# A two-helix minibinder against a Legionella protein

The target was a predicted transcriptional regulator from Legionella, possibly a single domain of it.

Target: MITNESKEALAYLESLIGKKPTLGDHLLAIRQGEEMTQAAFAKQLGVSRHYLCDIEHNRRYVSPKAAAEFADKLGYSSKQFVRLCLQDMLNREGLDLLVDIQSAA

Starting binder, 63 residues: NEAEEKLKKATETVVKAAEIIKKKEEEAKKSKNPEKEMPELKKMAAKVYALAKAKIEKYEDLQ

Predicted starting complex, target first:
């Protein structure tokens, strides 16, 4: 249950940024918000530090399955992470489409 | 419950952070070097936005 003020705040931030943050941008934000090193965060995700660094800098993208696994390991929404992963794929292809995901069951 | 409290806190946090960033945007546009200050502000905004979205969606799923 989010407020109109928070919706306006999110819209303002999105407009200022100029484009939607990637899955890598989200992982970086979460890591820094938890005050974790890349090494510790990579260990929690089950990947190497270099692999995480590439993801955070948008030099590497992950599969929907890997995105869901990352969400599970971090305690975040698998649906959100998969949506971001798919949106990143469409954006790389230059397709101006928005992804929406519903749970099958 | 705890999920509702955390959702409310996440929404309040993003509102406060956006107000601060909006003030910083106005200051950056009037500065001597907006081309240096605006990219840093956009990076800050991206972190605030991404973390807020992650938490909001996480706690909405737990309700």
């Amino acid at each position: 249950m989010i407020t109109n003020e928070s919706k306006e705040a999110l819209a303002y931030l999105e407009s200022l940024i100029g484009k939607k943050p990637t899955l890598g941008d989200h992982l970086l934000a979460i890591r820094q918000g938890e005050e974790m090193t890349q090494a510790a965060f990579a260990k929690q995700l089950g990947v190497s530090r270099h692999y995480l660094c590439d993801i955070e800098h948008n030099r590497r993208y992950v599969s929907p399955k890997a995105a869901a696994e990352f969400a599970d390991k971090l305690g975040y929404s698998s649906k959100q992470f998969v949506r971001l992963c798919l949106q990143d794929m469409l954006n790389r292809e230059g397709l101006d489409l928005l992804v929406d995901i519903q749970s099958a069951a | 419950n705890e999920a509702e409290e955390k959702l409310k806190k996440a929404t309040e946090t993003v509102v406060k952070a956006a107000e601060i960033i909006k003030k910083k945007e106005e200051e950056a546009k009037k500065s001597k070097n907006p081309e240096k200050e605006m990219p840093e502000l956009k990076k800050m905004a991206a972190k605030v936005y991404a973390l807020a979205k992650a938490k909001i969606e996480k706690y909405e799923d737990l309700q």

The site ran from the target's N-terminus across a hydrophobic stretch (L10, Y12, L13, L16, I17, P21) to H26–Q32 and G75–Q80. Nothing was measured in a lab: the structures were predicted, and every effect was judged by calculation. A script chose the substitutions, making each mutant from the running best.

## The target's N-terminus and the middle of helix 2

In T11Q/A50V, T11 had packed on target I2 and S6, and A50 on target P21 and H26. Computed binding went down. Q11 added hydrogen bonds to target M1, T3 and S6, and V50 reached target A29. Losing binder K53's backbone hydrogen bond to target Q80 may have offset these gains.

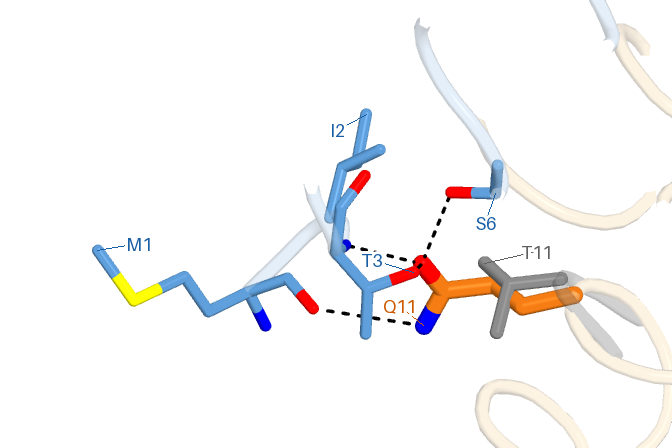
T11Q beside target M1, I2, T3 and S6, with the old side chain gray, the new one orange and target residues blue. Dashes in these pictures mark polar contacts in a single prediction; a bond that most other predictions lack is treated as absent in the text.

K22R/A50V/L51I/K53E combined A50V with changes to K22 (on target Y12), L51 (on target A29 and I30) and K53 (on target L10 and Q80, near R83). The calculation strongly disfavored it. E53 formed a salt bridge with target R83, but binder E57 lost its own, suggesting that the two acids competed.

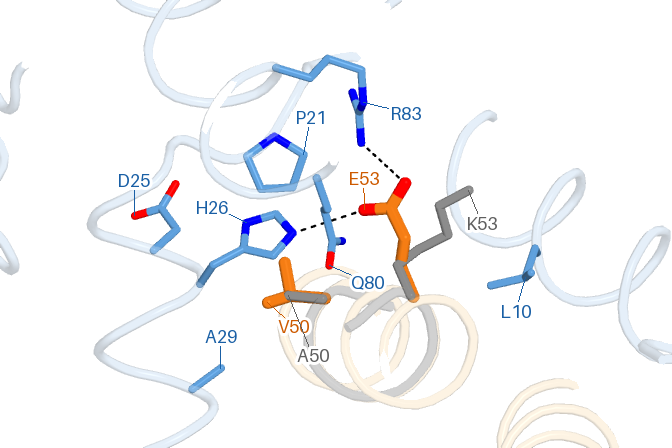
A50V and K53E with target L10, P21, H26, A29, Q80 and R83.

A50D/L51F/K53F/D61F altered three of those positions plus D61, which hydrogen-bonded to target S77. Computed binding fell sharply, and no reliable bound arrangement emerged. A buried charge and added aromatic bulk were possible causes.

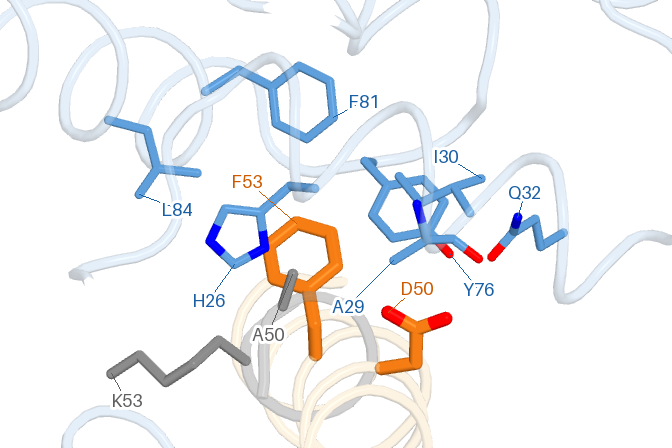
K53F and A50D with target H26, A29, I30, Y76 and F81.

## Around target Y12 and Y76

I21V/K55S shortened I21, which lay on target Y12 and L13, and K55, which grazed target Y76. Computed binding dropped steeply. Both positions kept their contacts, leaving no clear local explanation, although hydrogen bonds to target Q32 and Q80 disappeared elsewhere.

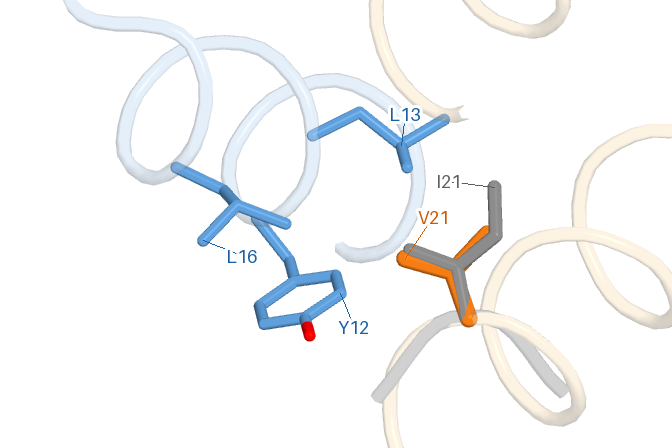
I21V with target Y12, L13 and L16.

T11Q/E25M/A45I/K55M involved T11 and K55 again, along with E25, hydrogen-bonded to target Y12, and A45, against target L16 and I17. It was heavily disfavored by the calculation. Q11 made its hydrogen bonds again, but M25 lost the bond to Y12. I45 reached target L13 while binder A18, I21 and L41 each lost a contact, perhaps through crowding.

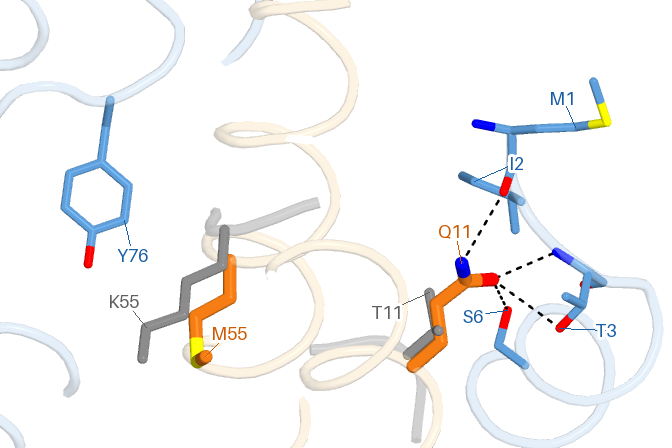
T11Q and K55M with target M1, I2, T3, S6 and Y76.

Before V14I/Y49H/A54L/K55Y, V14 touched target S6, Y49 spanned target L10, L13, E14, I17 and P21, A54 faced target I30 and Y76, and K55 sat at the edge. Computed binding went far down. H49 hydrogen-bonded to E14 but left L10. L54 gained target H26, Q80 and F81, yet binder K58 came off target G75 and Y76, as though leucine propped the helix away.

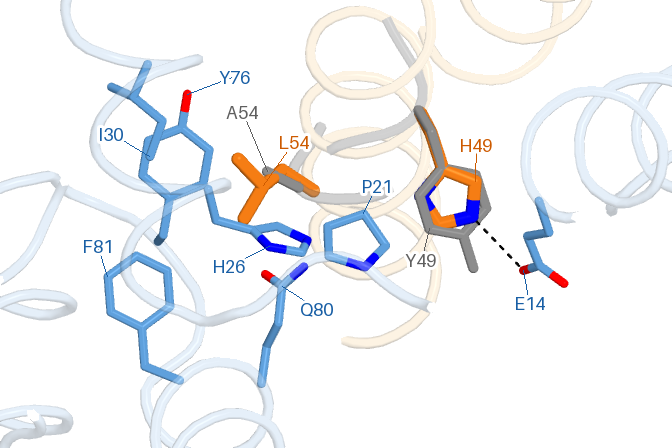
Y49H and A54L with target E14, P21, H26, I30, Y76, Q80 and F81.

## Helix 2 along target I17, P21 and Q80

A46M/K53A replaced an alanine touching only target I17, and the lysine near target R83. The calculation favored it, and it became the running best. M46 extended over target K19, P21 and D25, while A53 kept the backbone bond to target Q80. Broader packing, relief of charge repulsion, or both could have helped.

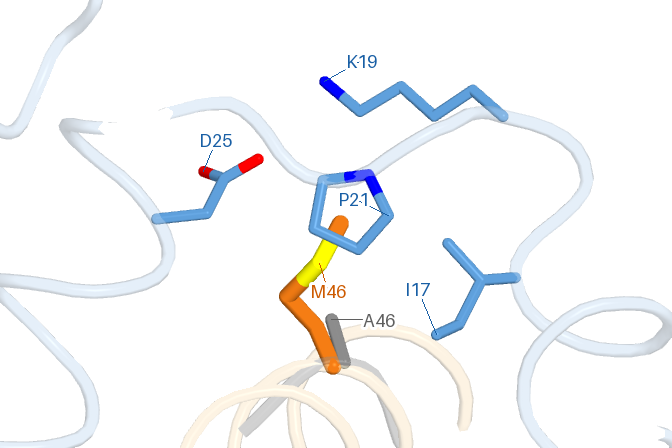
A46M with target I17, K19, P21 and D25.

In L51A/A53L, L51 had rested on target I30 and A53 had bonded to target Q80. A large fall in computed binding followed. Both contacts vanished, and L53 lay on target P21 instead. Moving the bulk between these positions probably shifted the helix.

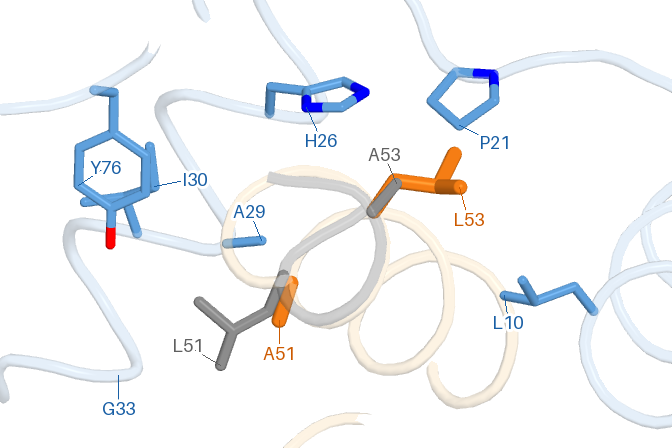
A53L and L51A with target L10, P21, H26, A29, I30 and Y76.

Y49F/E60K removed the hydroxyl from the broadly packed Y49 and reversed a charge that skimmed target I2. Computed binding was essentially unchanged, so the running best stood. F49 retained all five packing partners, suggesting that the ring mattered more than its hydroxyl.

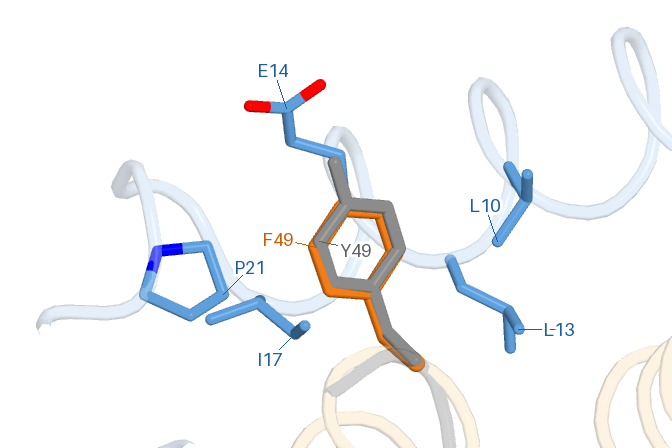
Y49F with target L10, L13, E14, I17 and P21.

## Contacts across both helices

A18V/E25G/A52G/A53L changed A18 (on target A9 and L13), E25 (on target Y12 and L16), A52 (grazing target L10) and A53 (bonded to target Q80). The calculation disfavored it. V18 gained Y12, but neither glycine held a contact, and L53 traded Q80 for L10. Glycine may also have loosened the helices.

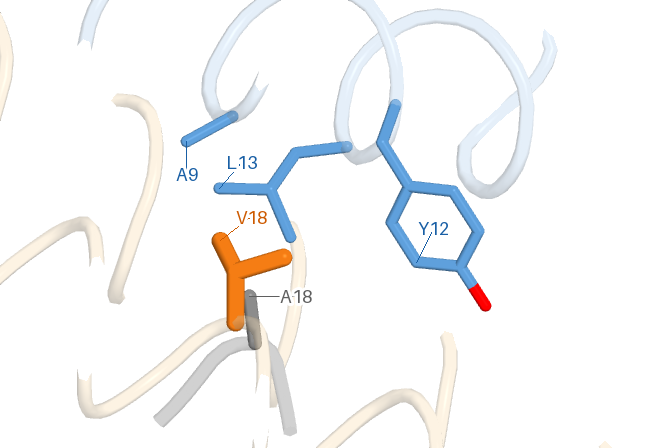
A18V with target A9, Y12 and L13.

M46Y/K55W/E57D/Q63M altered M46 on the target's I17–D25 patch, E57 on target Q80 and R83, and K55 and Q63, which brushed target Y76 and M1. Computed binding went down markedly. Y46 and W55 added hydrogen bonds to target D25 and Y76. However, the shorter D57 lost the R83 salt bridge and binder K58 lost its bond to target G75, possibly outweighing them.

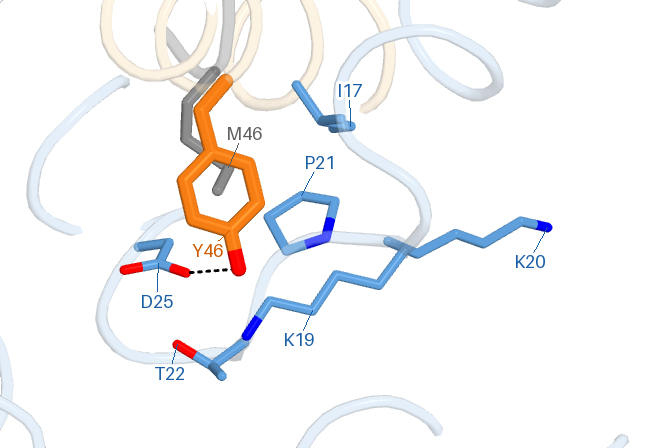
M46Y with target I17, K19, P21 and D25.

T11Q/D61E lengthened T11, on target I2 and S6, and D61, bonded to target S77. Computed binding went up, making this the running best. E61 kept its bond, and Q11's amide bonded to the backbone of target M1 and T3 and to the T3 and S6 side chains. That network plausibly secured the target's N-terminus, but it had also formed in two disfavored mutants, so the accompanying substitutions evidently mattered.

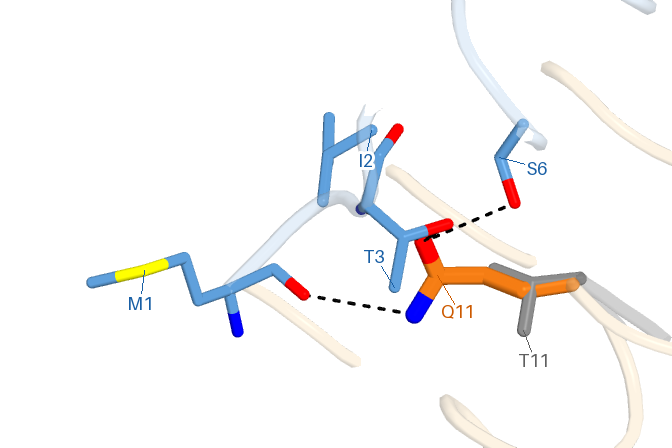
T11Q with target M1, I2, T3 and S6.

In I21Y/A50V/L51I/A54V, the old residues touched target Y12 and L13 (I21), H26 (A50), I30 (L51), and I30 and Y76 (A54). This mutant was favored by the calculation and carried forward. Y21 made a backbone hydrogen bond with Y12 and packed on L13 and L16. V50 added target A29, I51 held I30, V54 kept only Y76, and binder V14 settled onto target S6, A9 and L10. The fit probably improved, though no single substitution could be credited.

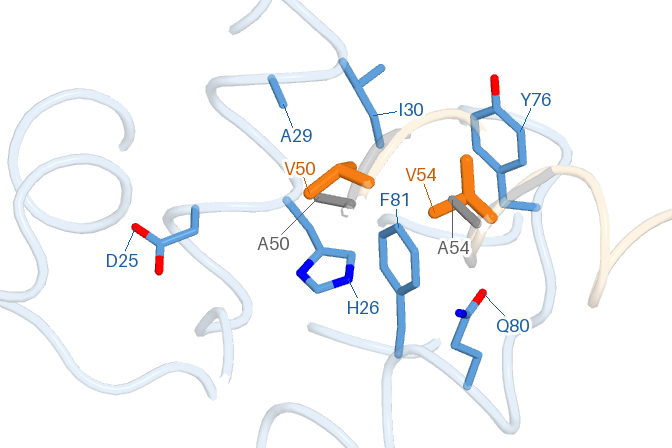
A54V and A50V with target H26, A29, I30 and Y76.

## The target's G75–S77 loop and Y12–L16 face

K22A/L41W/K58L/Q63G changed K22 on target Y12, L41 on target L16, the marginal Q63 near target M1, and K58, which hydrogen-bonded to the target G75 backbone and packed on Y76. Computed binding fell a long way. W41 gained no partners, and G63 had none. A22 and L58 kept some packing but lost their hydrogen bonds, a likely part of the cost.

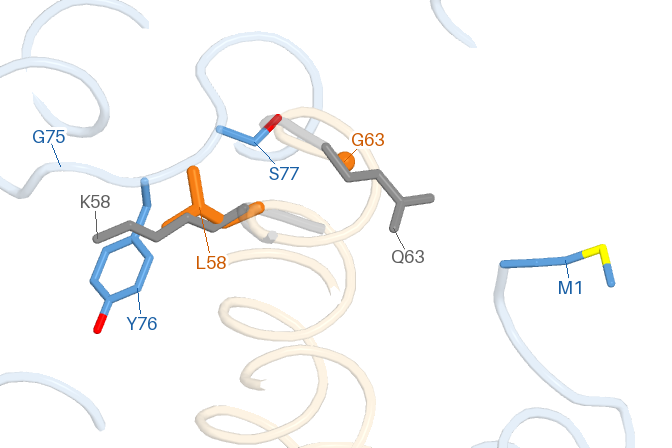
K58L and Q63G with target M1, G75, Y76 and S77.

I51L/K58R made conservative swaps against target I30 and the G75–Y76 loop. Computed binding held level, and the running best was retained. L51 still packed on I30 and R58 still bonded to G75, so the replacements apparently served the same roles.

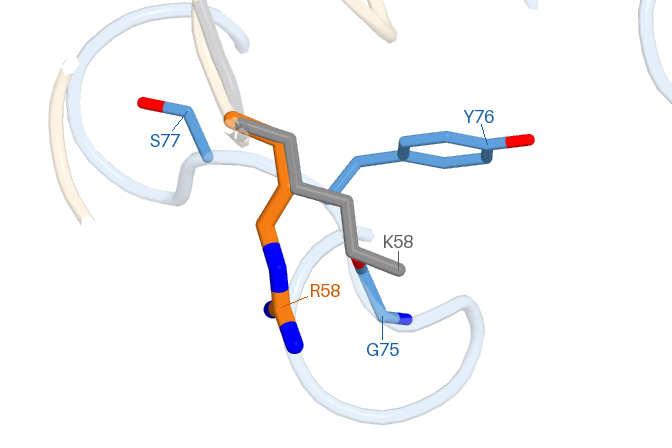
K58R with target G75, Y76 and S77.

L7K/Y21F/M46A/E57I replaced L7 (grazing target M1), Y21 (on target Y12, L13 and L16), M46 (on target I17, P21 and D25) and E57 (on target S77 and Q80). The calculation strongly disfavored it. K7 and F21 preserved the old contacts, but A46 kept only I17 and I57 only Q80. Binder Q11 also lost hydrogen bonds. Reduced coverage at these sites was the likelier cause.

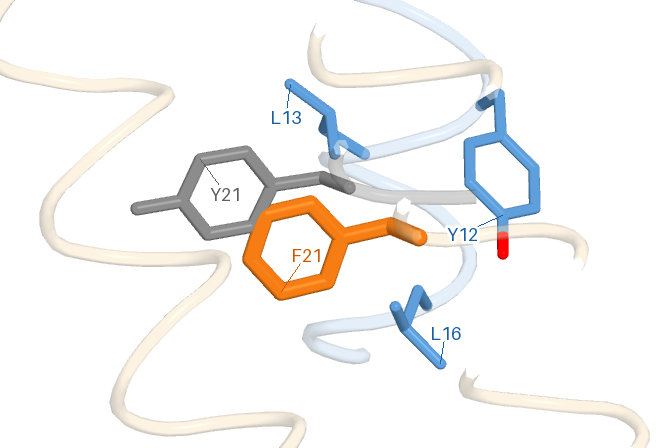
Y21F with target Y12, L13 and L16.

## The whole interface

The best design carried T11Q/I21Y/A46M/A50V/L51I/K53A/A54V/D61E. Its computed binding was far above the start's, with a confidently predicted interface.

Final binder: NEAEEKLKKAQETVVKAAEIYKKKEEEAKKSKNPEKEMPELKKMAMKVYVIAAVKIEKYEELQ

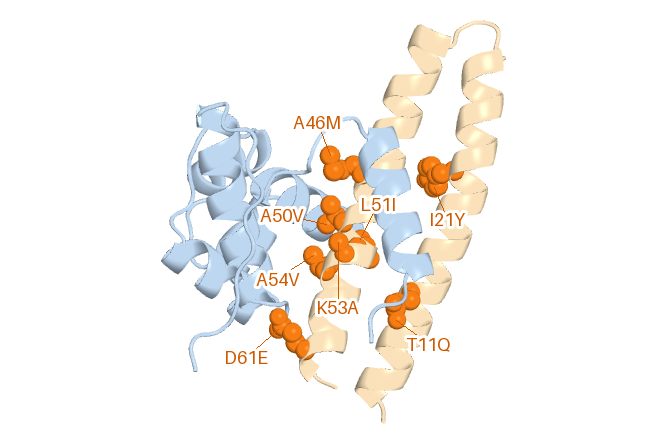
The final complex, with the target pale blue, the binder pale orange and side chains that differ from the start as orange spheres.

The predictions favored a hydrophobic center with polar ends, though every substitution was tested in combination. In the center, that meant an aromatic ring at binder 49 (tyrosine or phenylalanine), tyrosine at 21 over target L13 and L16, and methionine at 46 across target I17, P21 and D25. Valines suited 50 and 54, leucine or isoleucine suited 51 against target I30, and alanine suited 53 beside target Q80.

Around that center, the favored design placed glutamine at 11 against the target's N-terminus, K22 and E25 on target Y12, and glutamates at 57 and 61 by target S77. Position 58 took lysine or arginine, either able to donate a hydrogen bond to target G75.

The predictions argued against mutants with bulky hydrophobes at 45, 53 or 54, acids at 50 or 53, helical glycines, or lost hydrogen bonds at 25 and 58. Every mutant that replaced K55 was also strongly disfavored, for reasons its slight target contact did not explain.